Interviewer: One leucine on a strand of this target, a Bacillus lipoprotein, lies against both a tryptophan and a phenylalanine from the nanobody's CDR3 loop.

The target sequence is: MTRTIWTCLFMLLLATSLCACQSVQQFESKRPSAEEVLALDEQADLFQWGKTVYEANVDWTHQLTVTKDQQLGVIQKTAAKHFHHGTATHLKKGTAIYSVKERNDLLIAELNGQIIIYAAHAEG

The starting nanobody is: EVQLVESGGGLVQAGGSLRLSCAASGSISDDDIVGWYRQAPGKQRVVVASIVGESDTYYSNSVKGRFTISRDNAKNTVYLQMNSLKPEDTAVYYCWLWRPYGGFYWGQGTQVTVSS

The predicted pose of the binder on its target:
Amino acid sequence: MTRTIWTCLFMLLLATSLCACQSVQQFESKRPSAEEVLALDEQADLFQWGKTVYEANVDWTHQLTVTKDQQLGVIQKTAAKHFHHGTATHLKKGTAIYSVKERNDLLIAELNGQIIIYAAHAEG
Amino acid sequence: EVQLVESGGGLVQAGGSLRLSCAASGSISDDDIVGWYRQAPGKQRVVVASIVGESDTYYSNSVKGRFTISRDNAKNTVYLQMNSLKPEDTAVYYCWLWRPYGGFYWGQGTQVTVSS
Repeated sequence: MTRTIWTCLFMLLLATSLCACQSVQQFESKRPSAEEVLALDEQADLFQWGKTVYEANVDWTHQLTVTKDQQLGVIQKTAAKHFHHGTATHLKKGTAIYSVKERNDLLIAELNGQIIIYAAHAEG
Repeated sequence: EVQLVESGGGLVQAGGSLRLSCAASGSISDDDIVGWYRQAPGKQRVVVASIVGESDTYYSNSVKGRFTISRDNAKNTVYLQMNSLKPEDTAVYYCWLWRPYGGFYWGQGTQVTVSS
């Protein structure tokens, strides 16, 4: 309920204020670091894979159908700072990370038979 | 499109060493993740090691301390140095590359057989 209301308000604010959107686009002109994302949202559920940050609970991914593809590796460390490949804010060490058949900008974490979709923070 | 060609497999006695090579067609970027899977007889393919950039590495627990992954950017080649080999390391070894926004690429595999 509250997240749906927030999402709608955020969308409406973007539609009514073009100046506000400039700050978001400038932050996305380069791939943001995990520290940069966390500075804007301390509660973000993310991990770094390669040099790209992947974040869970991104609204546009909720309606997607995704198929687990190949295991790329596992989360190596859970931490709030000092991010490297395989460092996650919430996922535990040993959590398997998979590619997605349908899209190259998503990864899947698998926990106890449950799939969590993580979306890449792209270069702008 | 990336093509991957493995080499360096063979038969070796337990305790021995082998070095696998994986030559990539075209450049391997710093954003690419390159690594090795292996598939033992009757088992599923599992990740062995991977590397991002020059030194950001992952190793599975079964090979940590014995295997070393590295890359040579000038040759677009990734290596797996396998030391202290055990019969349990017997498998087909596959090179792989995962490119953000570009997908997943694999080689055809090279056999490693470790005799006791």

What else surrounds that leucine?

Designer: It is target L72, numbering each chain sequentially rather than by an antibody scheme. The site also includes W49 and L107 on strands, and R31, H85 and A122 in loops. Structures and outcomes here are all computed, with each effect drawn from comparing predicted interfaces rather than from measurement.

Interviewer: Start with binder Y101 in CDR3, which rests on target D105, A120 and A122. Does predicted binding rise after Y101F?

Designer: Yes, it rises, and this becomes the baseline. F101 keeps those contacts and adds target T52. Removing the hydroxyl probably lets the ring settle better beside the alanines' methyl groups.

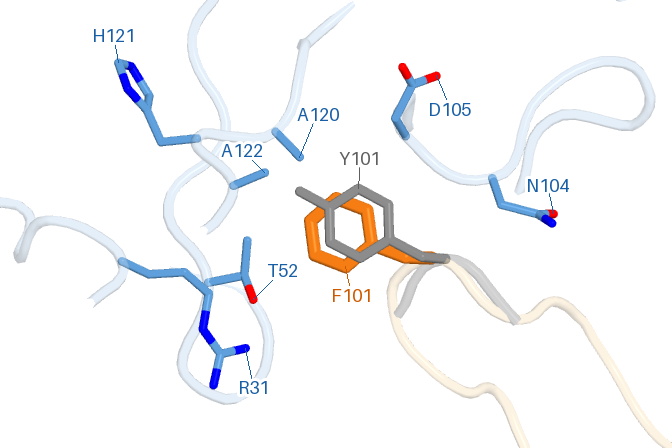
Y101F near target T52, D105, A120 and A122, with the old side chain gray, the new one orange and target residues blue. In every panel, a dashed line is a polar contact in that particular model; the text goes by what most predictions agree on, which may be fewer bonds.

Interviewer: F101P replaces that ring, and its contacts with target T52, D105, A120 and A122, with proline. Is it worth pursuing?

Designer: No, it is predicted to bind far worse, so F101 stays. Proline only grazes the patch, and framework Y37 loses its packing against target Q71. Proline likely both removes contact surface and constrains the loop.

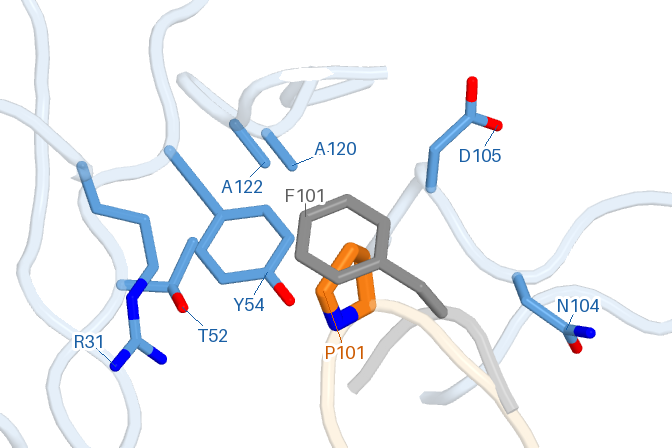
F101P with target T52, Y54, N104, D105, A120 and A122.

Interviewer: Neighbouring P100 just brushes target T52. In your opinion, does P100E push affinity up or down?

Designer: Down, in the prediction, so proline stays. Yet E100 forms a salt bridge with target R31 and a hydrogen bond to T52, while binder D31 gains a salt bridge to target K51. Those contacts don't explain the drop, though stripping water from a charged group can cost more than pairing it returns.

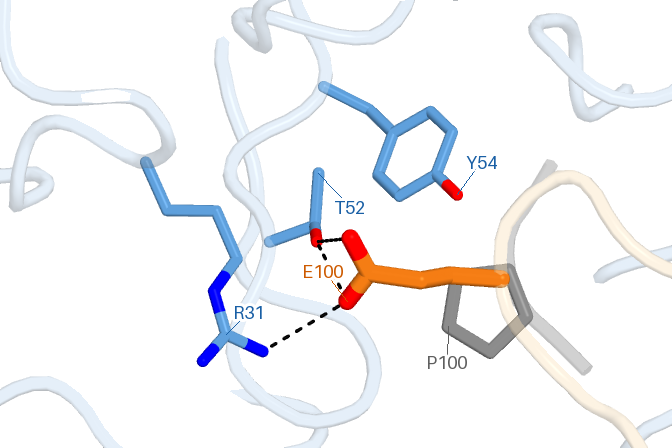
P100E with target R31, T52 and Y54.

Interviewer: Back to the ring lying on target T52, D105 and the two alanines. Does F101Q make this a better binder?

Designer: No, a worse one by prediction, and it is dropped. Glutamine makes only glancing contact with target N104 and A122. A flexible polar chain seems a poor replacement for a flat hydrophobic face.

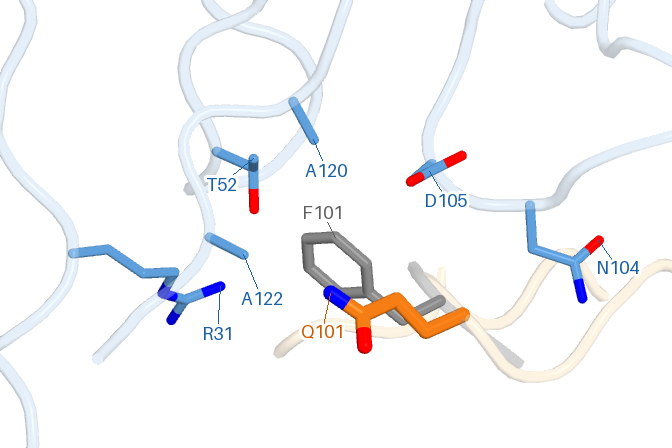
F101Q with target T52, N104, D105, A120 and A122.

Interviewer: G103, also in CDR3, lightly touches target N104. Does the G103Q variant bind less well than the baseline?

Designer: No, it is expected to bind about as well, and the baseline stands. Q103 finds no lasting partner. Hydrogen bonds appear from binder D31 to the backbone of target K51, and from the F101 backbone to target N104, without evident benefit.

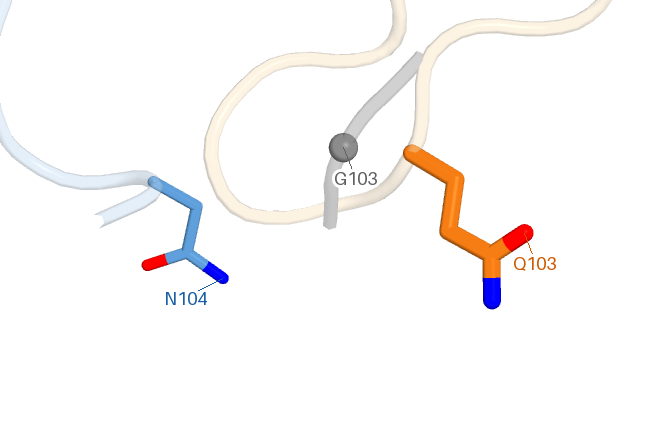
G103Q beside target N104.

Interviewer: In CDR2, D56 sits against target H85. Would D56T hurt the binder's grip?

Designer: No, modelled binding holds steady, and D56 is retained. Threonine meets the same histidine, which suggests this contact doesn't need a negative charge.

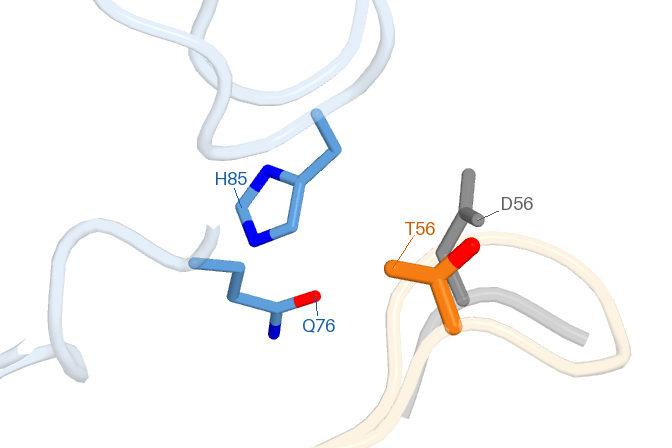
D56T with target Q76 and H85.

Interviewer: P100F puts a ring where proline skims target T52. Does binding rise?

Designer: No, it is predicted to fall, so the substitution is discarded. F100 contacts target R31, T52, A120 and A122, and binder D31 gains a hydrogen bond to the K51 backbone. But F101 loses both alanines. The two rings appear to compete for one patch.

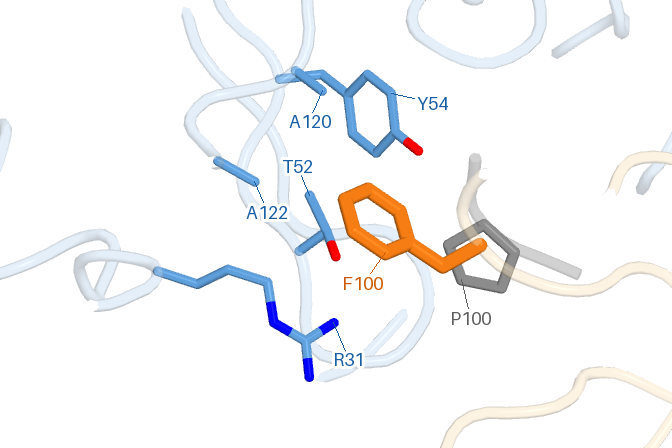
P100F with target R31, T52, Y54, A120 and A122.

Interviewer: Binder D31 in CDR1 forms a salt bridge with target R31 and leans on target K51. Is D31S worth pursuing?

Designer: No, computed binding is worse, and the aspartate stays. Serine loses the bridge and scarcely reaches K51. With two positive target side chains nearby, the negative charge is probably doing useful work.

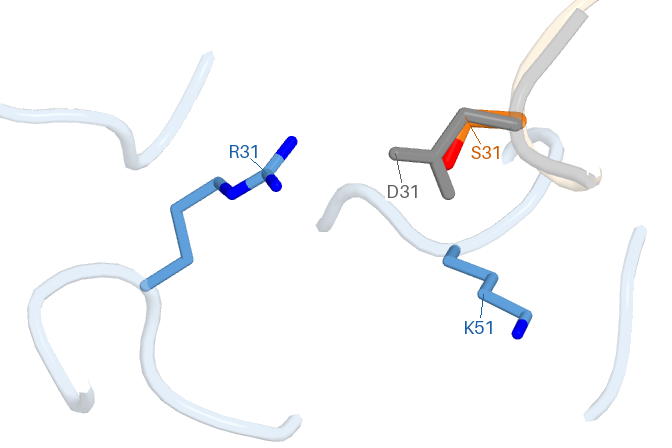
D31S with target R31 and K51.

Interviewer: F101G removes the side chain covering target T52, D105, A120 and A122. Which way do you think affinity goes?

Designer: Down, as modelled, so we keep F101. Glycine makes a backbone hydrogen bond to target N104, and binder I33 picks up target G50. Neither apparently makes up for the missing ring.

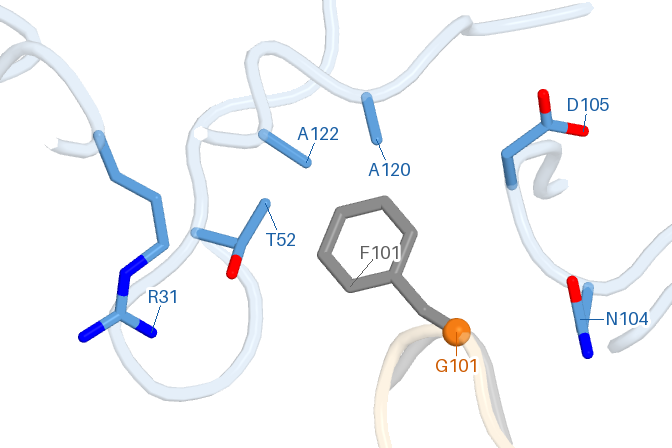
F101G with target T52, N104, D105, A120 and A122.

Interviewer: Binder S50 in CDR2 sits at the edge of target L72, hardly in contact. Does S50D make a better binder?

Designer: No, the prediction is hardly different, and serine stays. D50 grazes target H85. Binder I33, V52 and Y58 gain contacts with target G50, K51 and Q76 respectively, while binder Y37 and V47 lose target Q71 and D56 loses H85. The gains and losses may cancel.

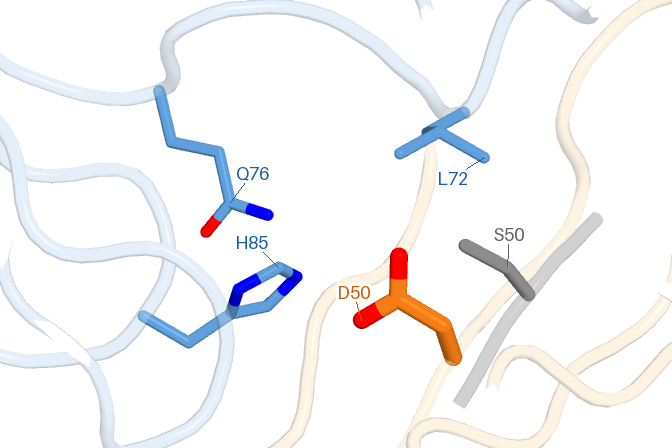
S50D with target L72, Q76 and H85.

Interviewer: P100T swaps the proline that brushes target T52 for threonine. Does it bind less well than the baseline?

Designer: No, about as well in the prediction, which leaves the baseline unchanged. T100 hydrogen-bonds to target Y54. Binder W98 trades target W49 for S99 and N104, and I33 gains target G50. Since threonine is tolerated where glutamate and phenylalanine are not, compactness may matter more here than proline's rigidity.

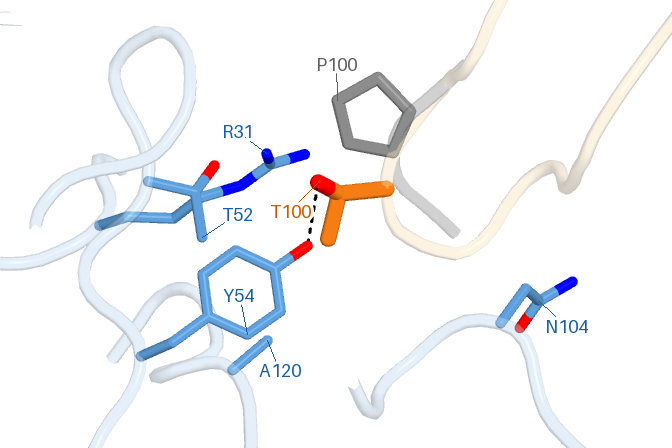
P100T with target R31, T52, Y54 and N104.

Interviewer: Binder V52 in CDR2 lies against target H85. Would V52S hurt the grip?

Designer: No, it is predicted to improve it, and it joins Y101F in the baseline. Serine still contacts H85. Binder I33 gains target G50, though Y37 loses its packing with target Q71. A smaller side chain may let this part of the binder sit closer.

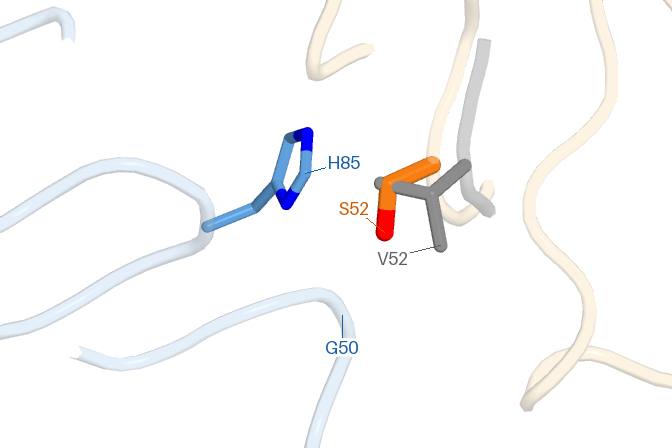
V52S with target G50 and H85.

Interviewer: S50I enlarges the binder serine on the fringe of target L72. Does binding rise?

Designer: No, predicted binding falls sharply, and S50 stays. Isoleucine only skims target L72, G73 and H85. Meanwhile binder V47 loses target Q71, D56 loses H85, and F101 loses target T52. Aspartate is tolerated here, so the likely trouble is branched hydrophobic bulk shifting how the binder sits.

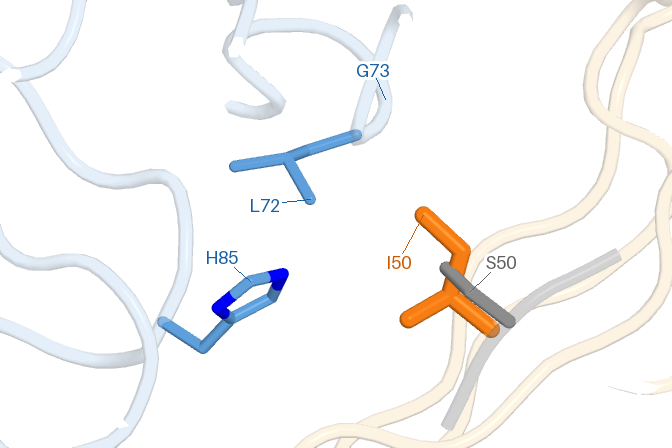
S50I with target L72, G73 and H85.

Interviewer: Binder D30 in CDR1 has a salt bridge to target K51. Is D30L worth pursuing?

Designer: Not for binding, which is predicted to be about unchanged, so D30 remains. Leucine hardly reaches K51, and a hydrogen bond from the binder's T57 backbone to target Q76 also goes. This bridge seems dispensable, unlike the one at binder D31, perhaps because it is more exposed to water.

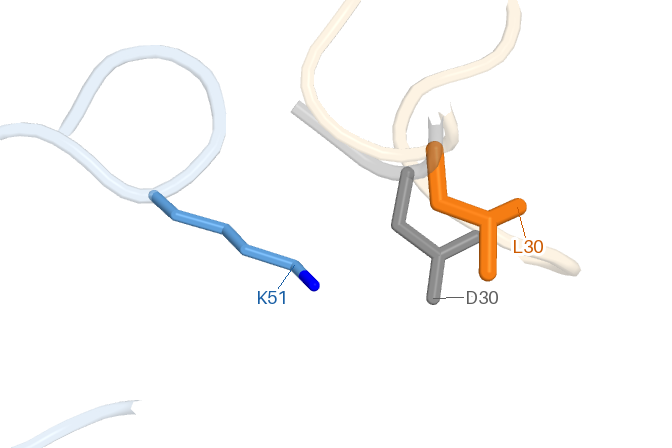
D30L beside target K51.

Interviewer: In this baseline F101 covers target T52, D105, A120 and A122, and shares a backbone hydrogen bond with target N104. Does F101N push affinity up or down?

Designer: Down, by prediction, and F101 stays. Asparagine preserves the backbone bond but loses the packing. Together with the proline, glutamine and glycine steps, that points to the ring as this position's main contribution.

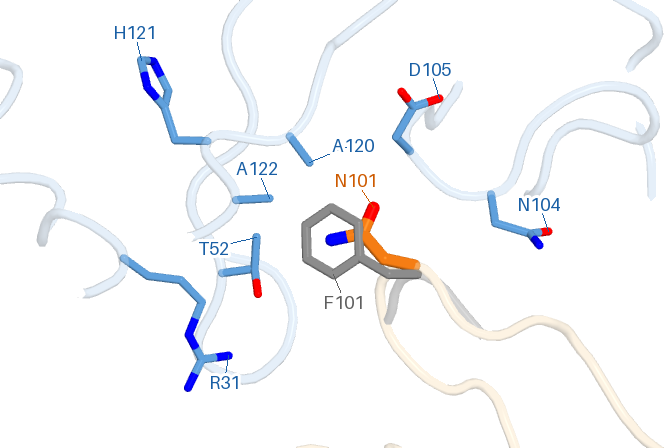
F101N with target T52, N104, D105, A120 and A122.

Interviewer: Binder F104 in CDR3 rests against target Q70 and L72. Does F104L make this a better binder?

Designer: Yes, it is predicted to, and it enters the baseline. Leucine keeps both contacts, while binder V47 gains target L72 and I33 gains H85. A smaller, more adaptable hydrophobic side chain plausibly lets its neighbours close in around L72.

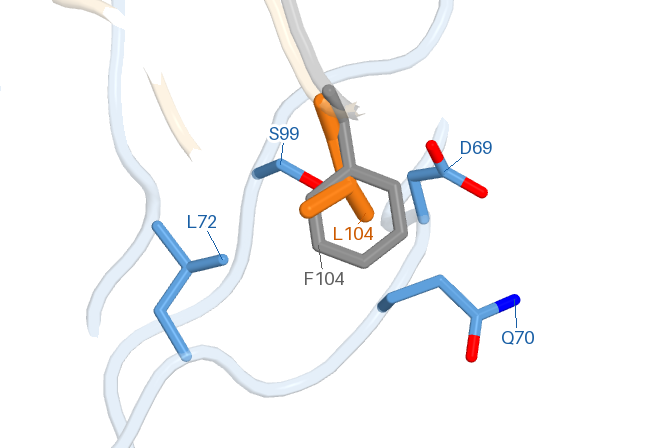
F104L with target D69, Q70, L72 and S99.

Interviewer: S52A removes the hydroxyl from the binder serine touching target H85. Does that variant bind less well than the baseline?

Designer: No, it is expected to bind about as well, and serine is kept. Alanine still touches H85, although binder I33 loses that contact. This suggests the gain over valine comes from small size rather than from the hydroxyl.

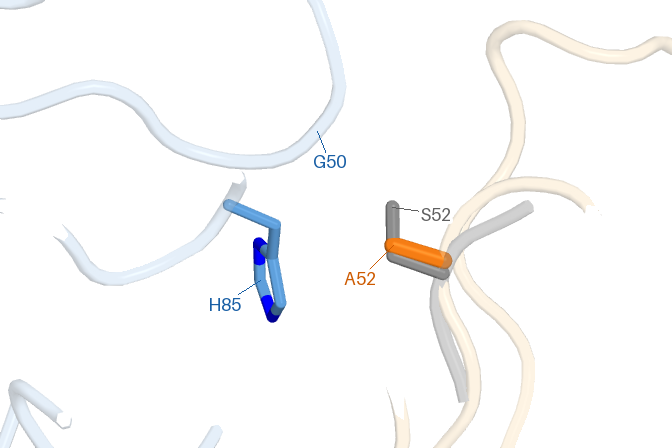
S52A with target G50 and H85.

Interviewer: Which design comes out best overall?

Designer: The one carrying Y101F, V52S and F104L. It is predicted to bind far better than the start, and its modelled interface is confident.

Its sequence is: EVQLVESGGGLVQAGGSLRLSCAASGSISDDDIVGWYRQAPGKQRVVVASISGESDTYYSNSVKGRFTISRDNAKNTVYLQMNSLKPEDTAVYYCWLWRPFGGLYWGQGTQVTVSS

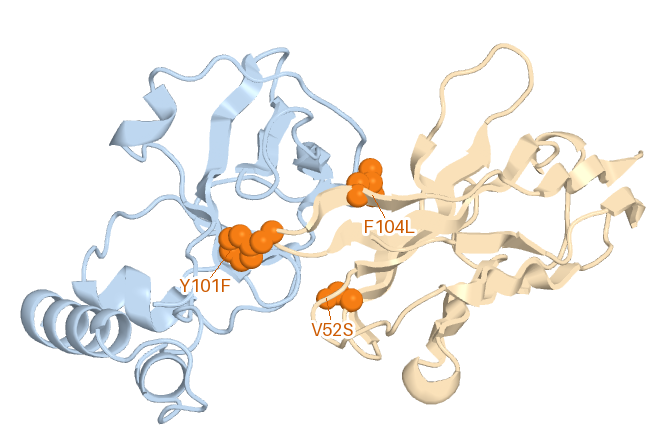
The final complex, with the target pale blue, the binder pale orange and the side chains that differ from the start as orange spheres.

Interviewer: So what does this target want from a binder?

Designer: The predictions favor a hydrophobic cluster around target L72, made of binder V47, W96, W98 and L104, with leucine preferred to phenylalanine at 104. W98 also reaches target W49, Y54 and L107. Binder I33, Y37, Y58 and W106 add contacts with target W49, Q71, V74 and Q70 respectively. Of these residues, only position 104 is probed by substitution.

They also favor phenylalanine at binder 101 over target T52, D105, A120 and A122, aspartate at binder 31 facing target R31, and a small residue at binder 52 beside target H85. Binder positions 30, 56 and 103 each tolerate the one substitution tried.

The things to avoid, by these predictions, are losing the ring at 101, especially to proline, removing the charge at 31, placing isoleucine at 50, and putting glutamate or a competing ring at 100. An added salt bridge or hydrogen bond does not by itself promise better predicted binding, and all three gains come from making a side chain slightly smaller while keeping its contacts.